# Minibinder substitutions against an Mrr domain-containing protein

The target was the restriction endonuclease type IV Mrr domain-containing protein from Chloroflexales.

Target sequence: MTPASPNLSNLVREAGYKLIRIDQLRANRWLIMAESVEGKVLILAQQRPLIGAADVQDLAEQLRLTRVPIGYLLALGGRFSPEAQRTTAELRQPRIVLCGKIPPVDDAPRSAPSLEAI

Starting binder sequence: SFSMKEVKDFMKQVHDEMLADPERESKKDVARLKKIINAADKIDDENELKALGRKNYDFFKKIDGSLAEFVAMFNA

Structure prediction before any mutation:
């Protein structure tokens, strides 16, 4: 077991979320439960060169099981495959956002222009 | 697009991840992936590496869907 990464905890808090827990699923794969005033989010973080459609499906299943409405599939230095992008675009619920950085809580989906941190 | 080196390196990373979680992973699958990695390391020709990937695609899909997608993208 690797201890909860200080970097991951800081990334969550810097994005404006309260960290509930980090479960390390594999050496380079973490499931993070976090919370804001808007509710809970799940973050599936992976440190790999490619994140694929299976990862989107895994996060979707976790969102259904936990009844969390929004999930972030976080690429720590890798890319999303075309299949991951298509799978996410076709999925109406649960809601999954592919990202290279945890979207700040202030930039949560709304009609205003995006103010995403890079 | 991906290089031959990147494909070989991703296979090695997946193998390392499986070794790090031996209680979860099949010892048979770990050994099979190691054999494929060793074969891949001896291949200098891109078409031969693509053929190796196609031959083992179902196995890659069984053990790691993202590796399978990576191999498919390399072969495209």
């Amino acid at each position: 077991m690797t201890p909860a990464s200080p970097n991951l905890s800081n990334l969550v808090r810097e994005a404006g979320y309260k960290l509930i827990r980090i479960d390390q699923l594999r050496a380079n794969r973490w499931l993070i439960m976090a919370e804001s005033v808007e509710g809970k989010v799940l973050i599936l973080a992976q440190q790999r060169p490619l994140i694929g459609a299976a990862d989107v499906q895994d996060l979707a299943e976790q969102l259904r099981l936990t009844r969390v409405p929004i999930g972030y599939l976080l690429a720590l230095g890798g890319r999303f495959s075309p299949e991951a992008q298509r799978t996410t675009a076709e999925l109406r619920q649960p809601r999954i956002v592919l990202c290279g950085k945890i979207p700040p809580v202030d930039d949560a989906p709304r009609s205003a222009p995006s103010l995403e941190a890079i | 697009s991906f290089s031959m080196k990147e494909v070989k390196d991703f296979m090695k990373q997946v193998h390392d991840e499986m070794l790090a979680d031996p209680e979860r992973e099949s010892k048979k699958d770990v050994a099979r992936l190691k054999k494929i990695i060793n074969a891949a390391d001896k291949i200098d020709d891109e078409n031969e590496l693509k053929a190796l990937g196609r031959k083992n695609y179902d196995f890659f899909k069984k053990i790691d869907g993202s590796l399978a997608e990576f191999v498919a993208m390399f072969n495209a």

All structures and binding changes were computed, not measured, and reflect how a predictive model judged each variant's interface.

## Step 1: R24D/E69W

R24D/E69W was predicted to be strongly deleterious, so the starting design remained the baseline. Binder loop residue Arg24 had sat near the like-charged target Arg26. Glu69, on binder helix 4, had rested against target Gly52 and hydrogen-bonded to Ser81 and the Ala53 backbone. The variant could not be placed reliably; a bulky indole may have disrupted those bonds, but the two substitutions were not separated.

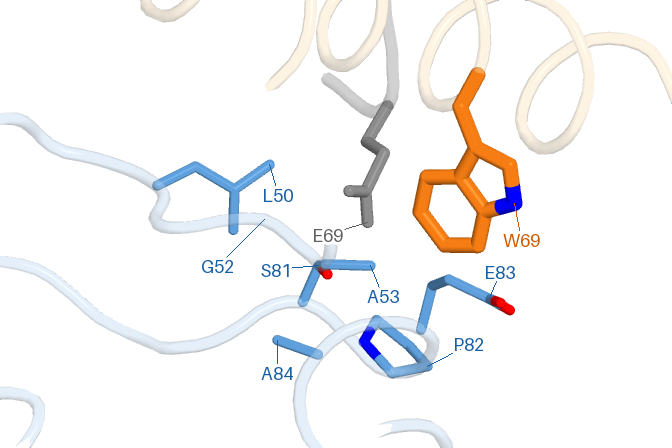
E69W, with the old side chain in gray, the new in orange, and target residues including Gly52, Ala53 and Ser81 in blue. Only one of the repeated predictions is pictured each time, with dashes for its possible hydrogen bonds; only those that persist from model to model count as bonds in the text.

## Step 2: S66W

With S66W the modelled interaction got much weaker, and the substitution was dropped. Ser66, on binder helix 4, had hydrogen-bonded to target Asp55 and the Gly52 backbone. No dependable complex emerged with tryptophan, which was probably too large for a site so close to the target's main chain.

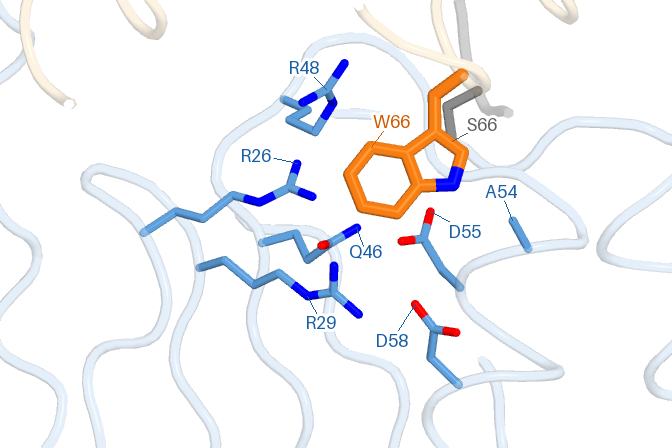
S66W with target residues including Arg48, Ala54 and Asp55.

## Step 3: E17D

E17D was predicted to be deleterious and was not kept. On binder helix 1, Glu17 had made a hydrogen bond to target Asn28 and a salt bridge to Arg48. Asp17 made neither and lay against target Arg26 instead. Since the charge was unchanged, glutamate's extra methylene probably supplied the necessary reach.

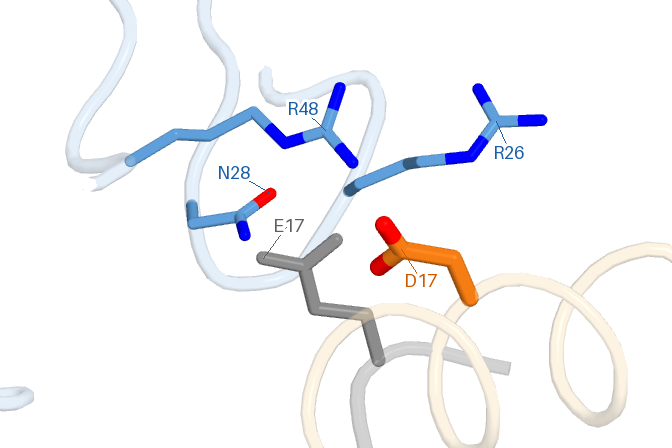
E17D beside target Arg26, Asn28 and Arg48.

## Step 4: A20E/E25K

The modelled interaction got stronger with A20E/E25K, which became the baseline. Ala20, on binder helix 1, had made no consistent contact, and Glu20 only grazed target Ala27. In the binder loop, Lys25 gave up the salt bridge from Glu25 to target Arg26 and found no lasting partner. These contacts did not explain the gain, and neither substitution was tested alone.

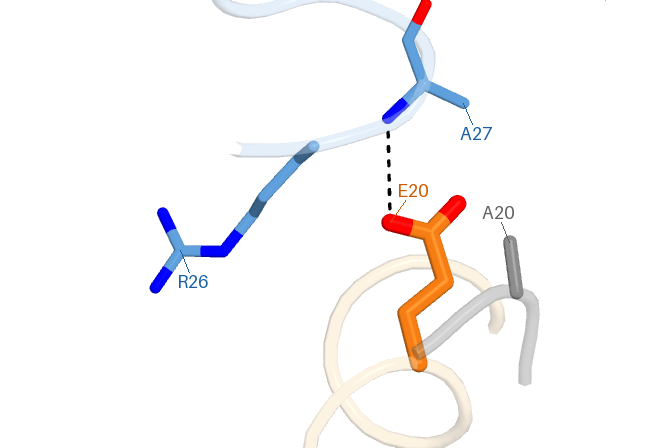
A20E near target Arg26 and Ala27.

## Step 5: E69I

E69I made the modelled interaction much weaker and was rejected. In the baseline, binder Glu69 hydrogen-bonded to target Ser81 and the Ala53 backbone while lying against the like-charged Glu83. The isoleucine variant had no reliable binding arrangement. Its side chain cannot form hydrogen bonds, which suggested that those bonds were worth more than any relief from charge repulsion.

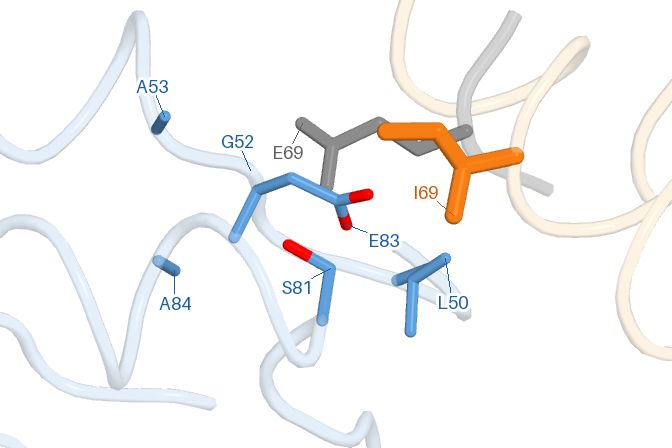
E69I with target residues including Ala53, Ser81 and Glu83.

## Step 6: D21Y/F70W

The prediction for D21Y/F70W was deleterious, leaving the baseline unchanged. Binder loop residue Tyr21 leaned on target Arg26, which Asp21 had only brushed. On helix 4, Trp70 covered target Pro49 and Leu50 as Phe70 had. Binder Glu69 also gained contact with target Gly52, and binder Arg24 no longer sat close to target Arg26. Nothing in these contacts clearly accounted for the decline.

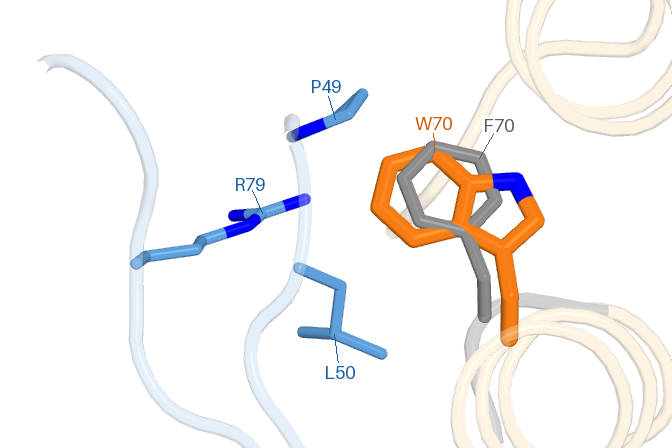
F70W with target Pro49, Leu50 and Arg79.

## Step 7: F10L/S66G

F10L/S66G was predicted to be strongly deleterious and was discarded. Phe10, on binder helix 1, had spanned target Arg48 and Pro49, whereas the smaller Leu10 reached only Arg48. Gly66 lost serine's hydrogen bonds to target Gly52 and Asp55 and merely skimmed Arg48. Either loss could have mattered, and new packing between binder Gln13 and target Arg48 did not compensate.

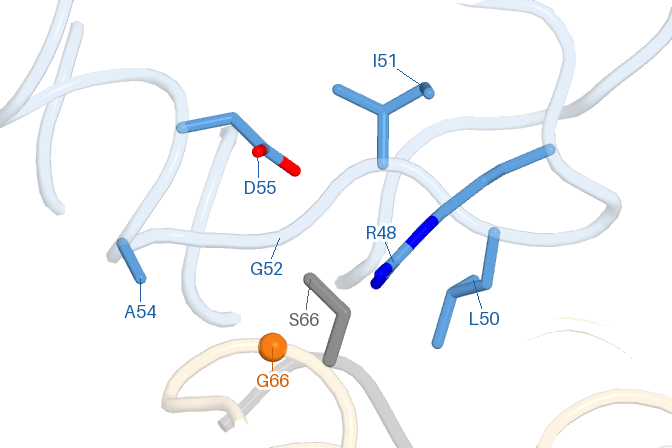
S66G with target residues including Arg48, Gly52 and Asp55.

## Step 8: F2Y/M73F

The modelled interaction got much weaker with F2Y/M73F, so the baseline stood. Near the binder's N-terminus, Tyr2 lay against target Arg79 just as Phe2 had. On helix 4, Phe73 kept methionine's contacts with target Leu50 and Pro82 and added Ser81. The contacts left the drop unexplained, although a rigid ring may have fitted less well than flexible methionine.

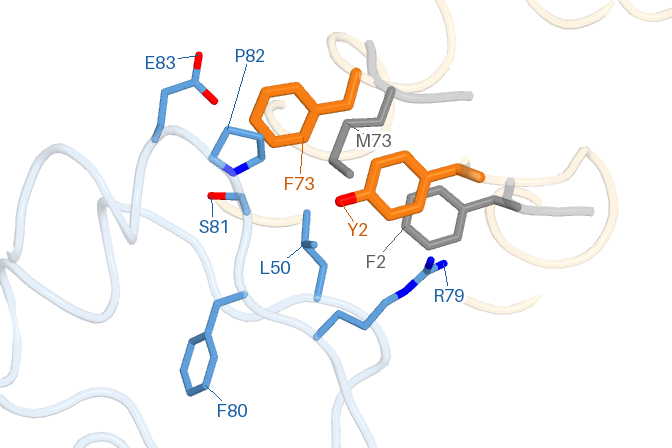
M73F and F2Y with target residues including Leu50, Arg79, Ser81 and Pro82.

## Step 9: Q13S/S66G

Q13S/S66G greatly weakened the modelled interaction and was not carried forward. Gln13, on binder helix 1, had hydrogen-bonded to the backbone of target Gln47, but the shorter Ser13 made no persistent contact. Gly66 again lacked serine's bonds and only brushed target Arg48 and Leu50. Both Gly66 variants thus fared badly, which cast suspicion on glycine without isolating its effect.

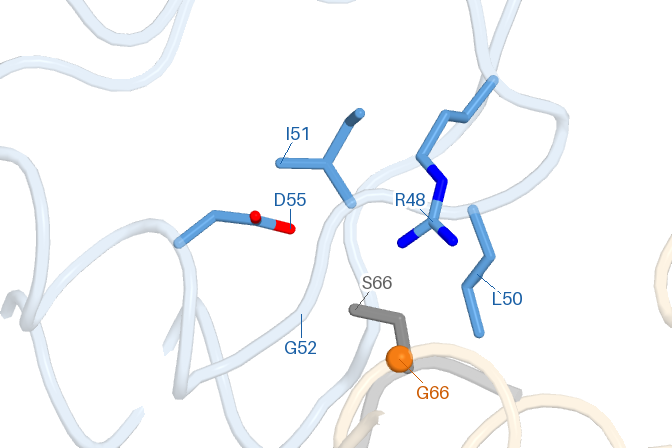
S66G amid target Arg48, Leu50, Ile51, Gly52 and Asp55.

## Step 10: Q13D/E69R

Q13D/E69R was predicted to be highly deleterious and was set aside. The variant had no trustworthy placement, so its contacts were unknown. Asp13 may have been too short to replace glutamine's bond to the target Gln47 backbone. Arg69, a hydrogen-bond donor, was probably a poor substitute for the carboxylate that had accepted bonds from target Ala53 and Ser81.

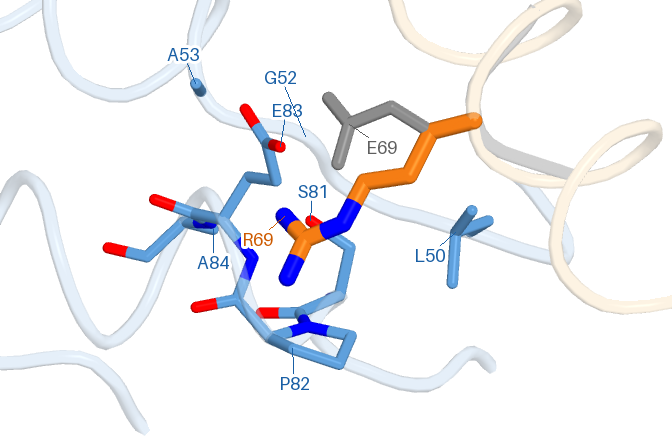
E69R, with the variant overlaid on the earlier design's pose, near target Ala53, Ser81 and Glu83.

## Step 11: Q13W

With Q13W the modelled interaction got weaker, and Gln13 was retained. Tryptophan traded the hydrogen bond to the target Gln47 backbone for packing against Pro3, Arg48 and Pro49. Binder Phe10, Arg24 and Glu69 also picked up contacts with target Leu50, Arg26 and Gly52, respectively. The broader packing apparently did not make up for a well-placed polar bond.

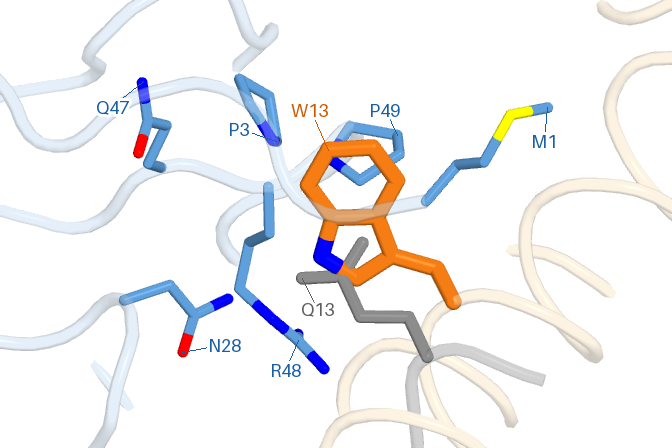
Q13W with target residues including Pro3, Gln47, Arg48 and Pro49.

## Step 12: Q13H/E20Y

Q13H/E20Y was predicted to be strongly deleterious, and neither substitution was kept. His13 settled against target Arg48 and Pro49 without the bond to Gln47, while Tyr20 made only glancing contact with target Thr2 and Ala27. Binder Phe10 gained target Leu50 as binder Met73 lost it, and binder Glu69 gained target Gly52. The missing hydrogen bond plausibly contributed, but the share due to Tyr20 was unknown.

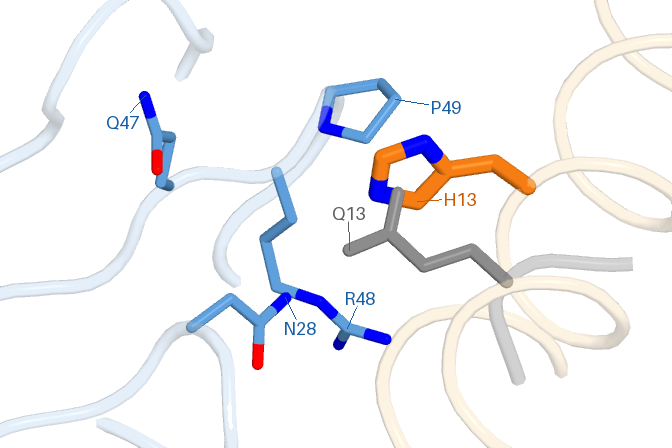
Q13H beside target Asn28, Gln47, Arg48 and Pro49.

## Step 13: R24E

R24E was predicted to be beneficial and joined A20E/E25K in the baseline. Binder Arg24 had held a positive charge near target Arg26. Glu24 made no stable target contact, although binder Glu17 now rested against Arg26. Relief of repulsion near an arginine-rich surface was a likely explanation. In hindsight, this pointed to Trp69 as the more probable problem in step 1.

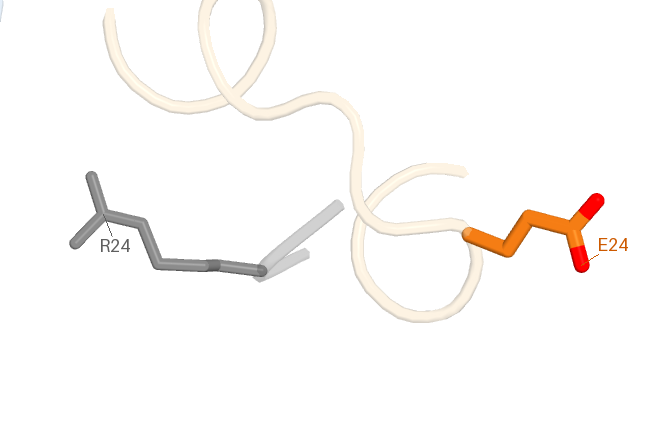
R24E, with the old binder overlaid on the new pose and no target residue near enough to draw.

## Step 14: S66D/F70M

The modelled interaction got stronger with S66D/F70M, and both entered the baseline. Asp66 kept the hydrogen bond to the target Gly52 backbone, formed a salt bridge with Arg48 and lay against Ile51. These gains may have outweighed exchanging the bond to target Asp55 for a close approach of like charges. Met70 preserved phenylalanine's contacts with target Pro49 and Leu50.

Elsewhere, the binder's Ser1 backbone bonded to target Arg79, and its Phe2 reached target Leu50. Binder Glu17 lost packing against target Arg26 and Asn28, and binder Glu20 lost a hydrogen bond to the target Ala27 backbone. Neither substitution could be credited alone.

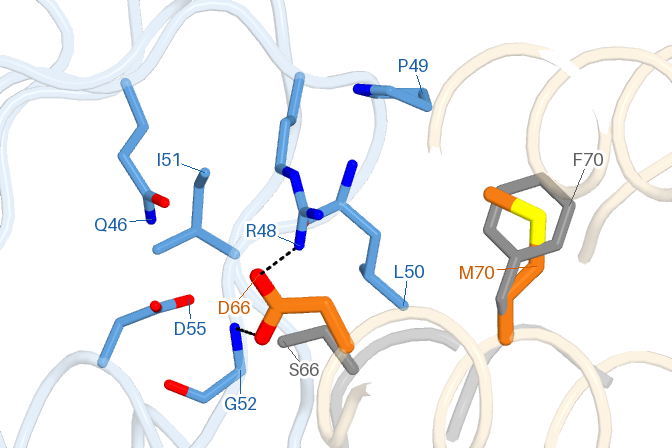
S66D and F70M with target residues including Arg48, Pro49, Leu50, Gly52 and Asp55.

## Step 15: E17I/M70S

E17I/M70S left the modelled interaction much weaker and was rejected. Ile17 contacted target Arg26, Ala27 and Asn28 but could not reproduce glutamate's hydrogen bond to Asn28 or salt bridge to Arg48. Small, polar Ser70 lost target Pro49 and scarcely reached Leu50. A new salt bridge from binder Glu6 to target Arg79 and extra packing by binder Phe2 and Gln13 did not rescue the variant.

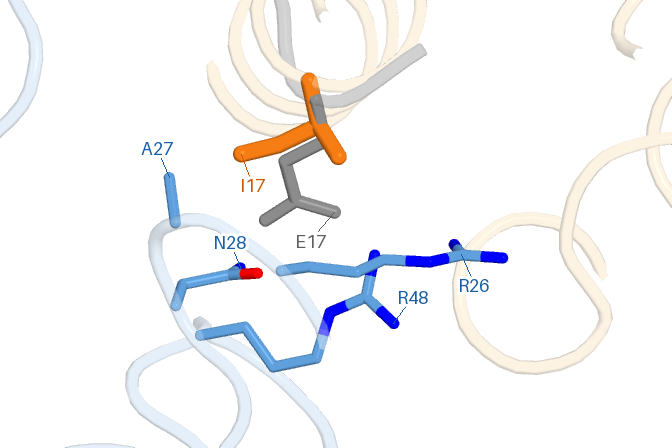
E17I among target Arg26, Ala27, Asn28 and Arg48.

## Step 16: D64Q

D64Q was predicted to be strongly deleterious, so Asp64 stayed. This binder loop residue had formed a salt bridge with target Arg48, and Gln64 still hydrogen-bonded to the same arginine. So large an effect with the partner unchanged suggested that the negative charge itself mattered, though glutamine's extra length may also have contributed.

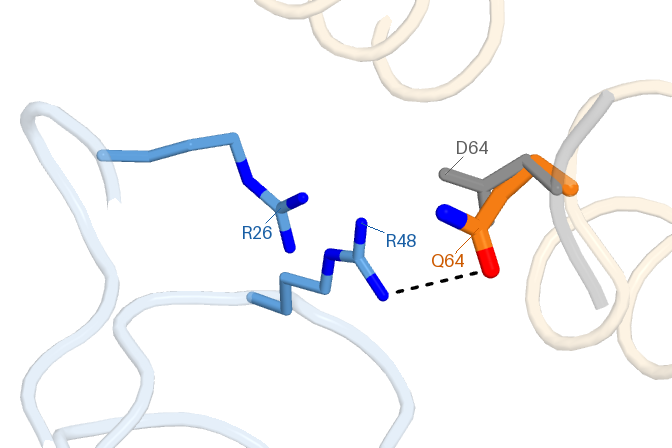
D64Q near target Arg26 and Arg48.

## Step 17: F2L/M73H

With F2L/M73H the modelled interaction got much weaker, and the baseline was kept. Binder Phe2 had lain against target Leu50 and Arg79, but Leu2 only grazed Arg79, and the bond from the binder's Ser1 backbone to that arginine disappeared. The more polar His73 lost methionine's contacts with target Leu50 and Pro82. Reduced nonpolar coverage at either position, or both, was the probable cause.

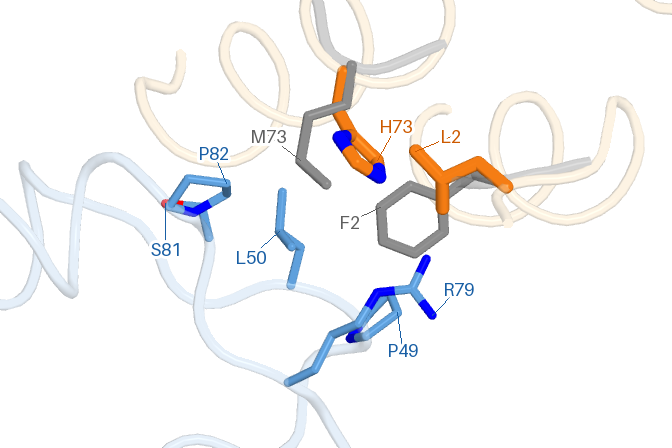
M73H and F2L with target residues including Leu50, Arg79 and Pro82.

## Step 18: E17R

E17R was predicted to be highly deleterious and was not adopted. Arg17 lost glutamate's bonds to target Asn28 and Arg48, lay against Arg26, and brought positive charge close to both target arginines. Binder Gln13 also lost its bond to the target Gln47 backbone. Repulsion probably compounded the loss of polar contacts already seen with aspartate and isoleucine.

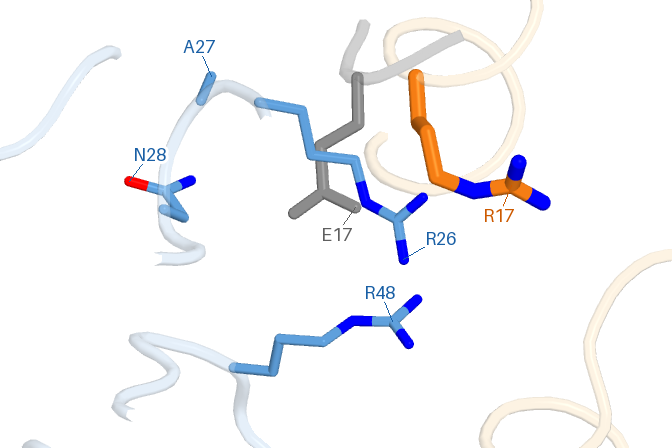
E17R with target Arg26, Ala27, Asn28 and Arg48.

## Final design

The best design came from step 14 and carried A20E/R24E/E25K/S66D/F70M. Its modelled interaction was much stronger than that of the starting binder, and its interface was predicted with confidence.

Final binder sequence: SFSMKEVKDFMKQVHDEMLEDPEEKSKKDVARLKKIINAADKIDDENELKALGRKNYDFFKKIDGDLAEMVAMFNA

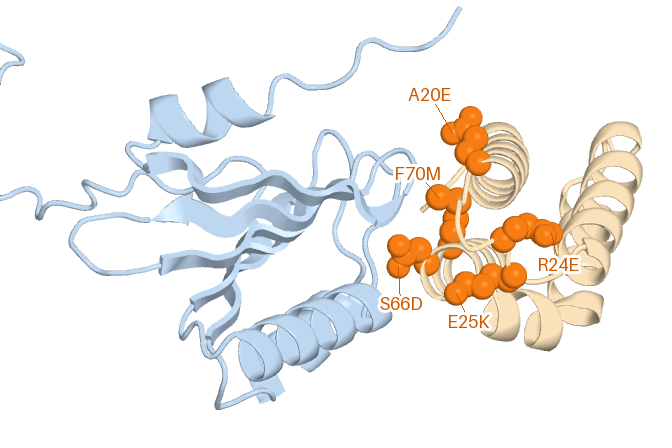
The whole final complex, with the target in pale blue, the binder in pale orange and side chains that differ from the start as orange spheres.

## What the predictions favored

The predictions favored acidic binder side chains around target Arg48: Glu17, Asp64 and Asp66. Single substitutions supported the first two, suggesting a need for charge at both and for glutamate's reach at position 17. Near target Arg26, binder position 24 did better as glutamate than as arginine.

They also favored hydrogen bonds to the target's main chain, from binder Gln13 to Gln47, from a small polar residue at position 66 to Gly52, and from Glu69 to Ala53, with a further bond to target Ser81. Nonpolar binder residues Phe2, Phe10, Met70 and Met73 covered target Pro49, Leu50 and Pro82, and phenylalanine also served at position 70. These four positions were only changed in paired substitutions, so their individual preferences were less certain.

By these predictions, the things to avoid were positive charge facing target Arg26 and Arg48, a neutral amide at binder position 64, tryptophan and probably glycine at 66, polar residues at 70 or 73, and giving up the hydrogen bonds at 13 or 69 for nonpolar bulk.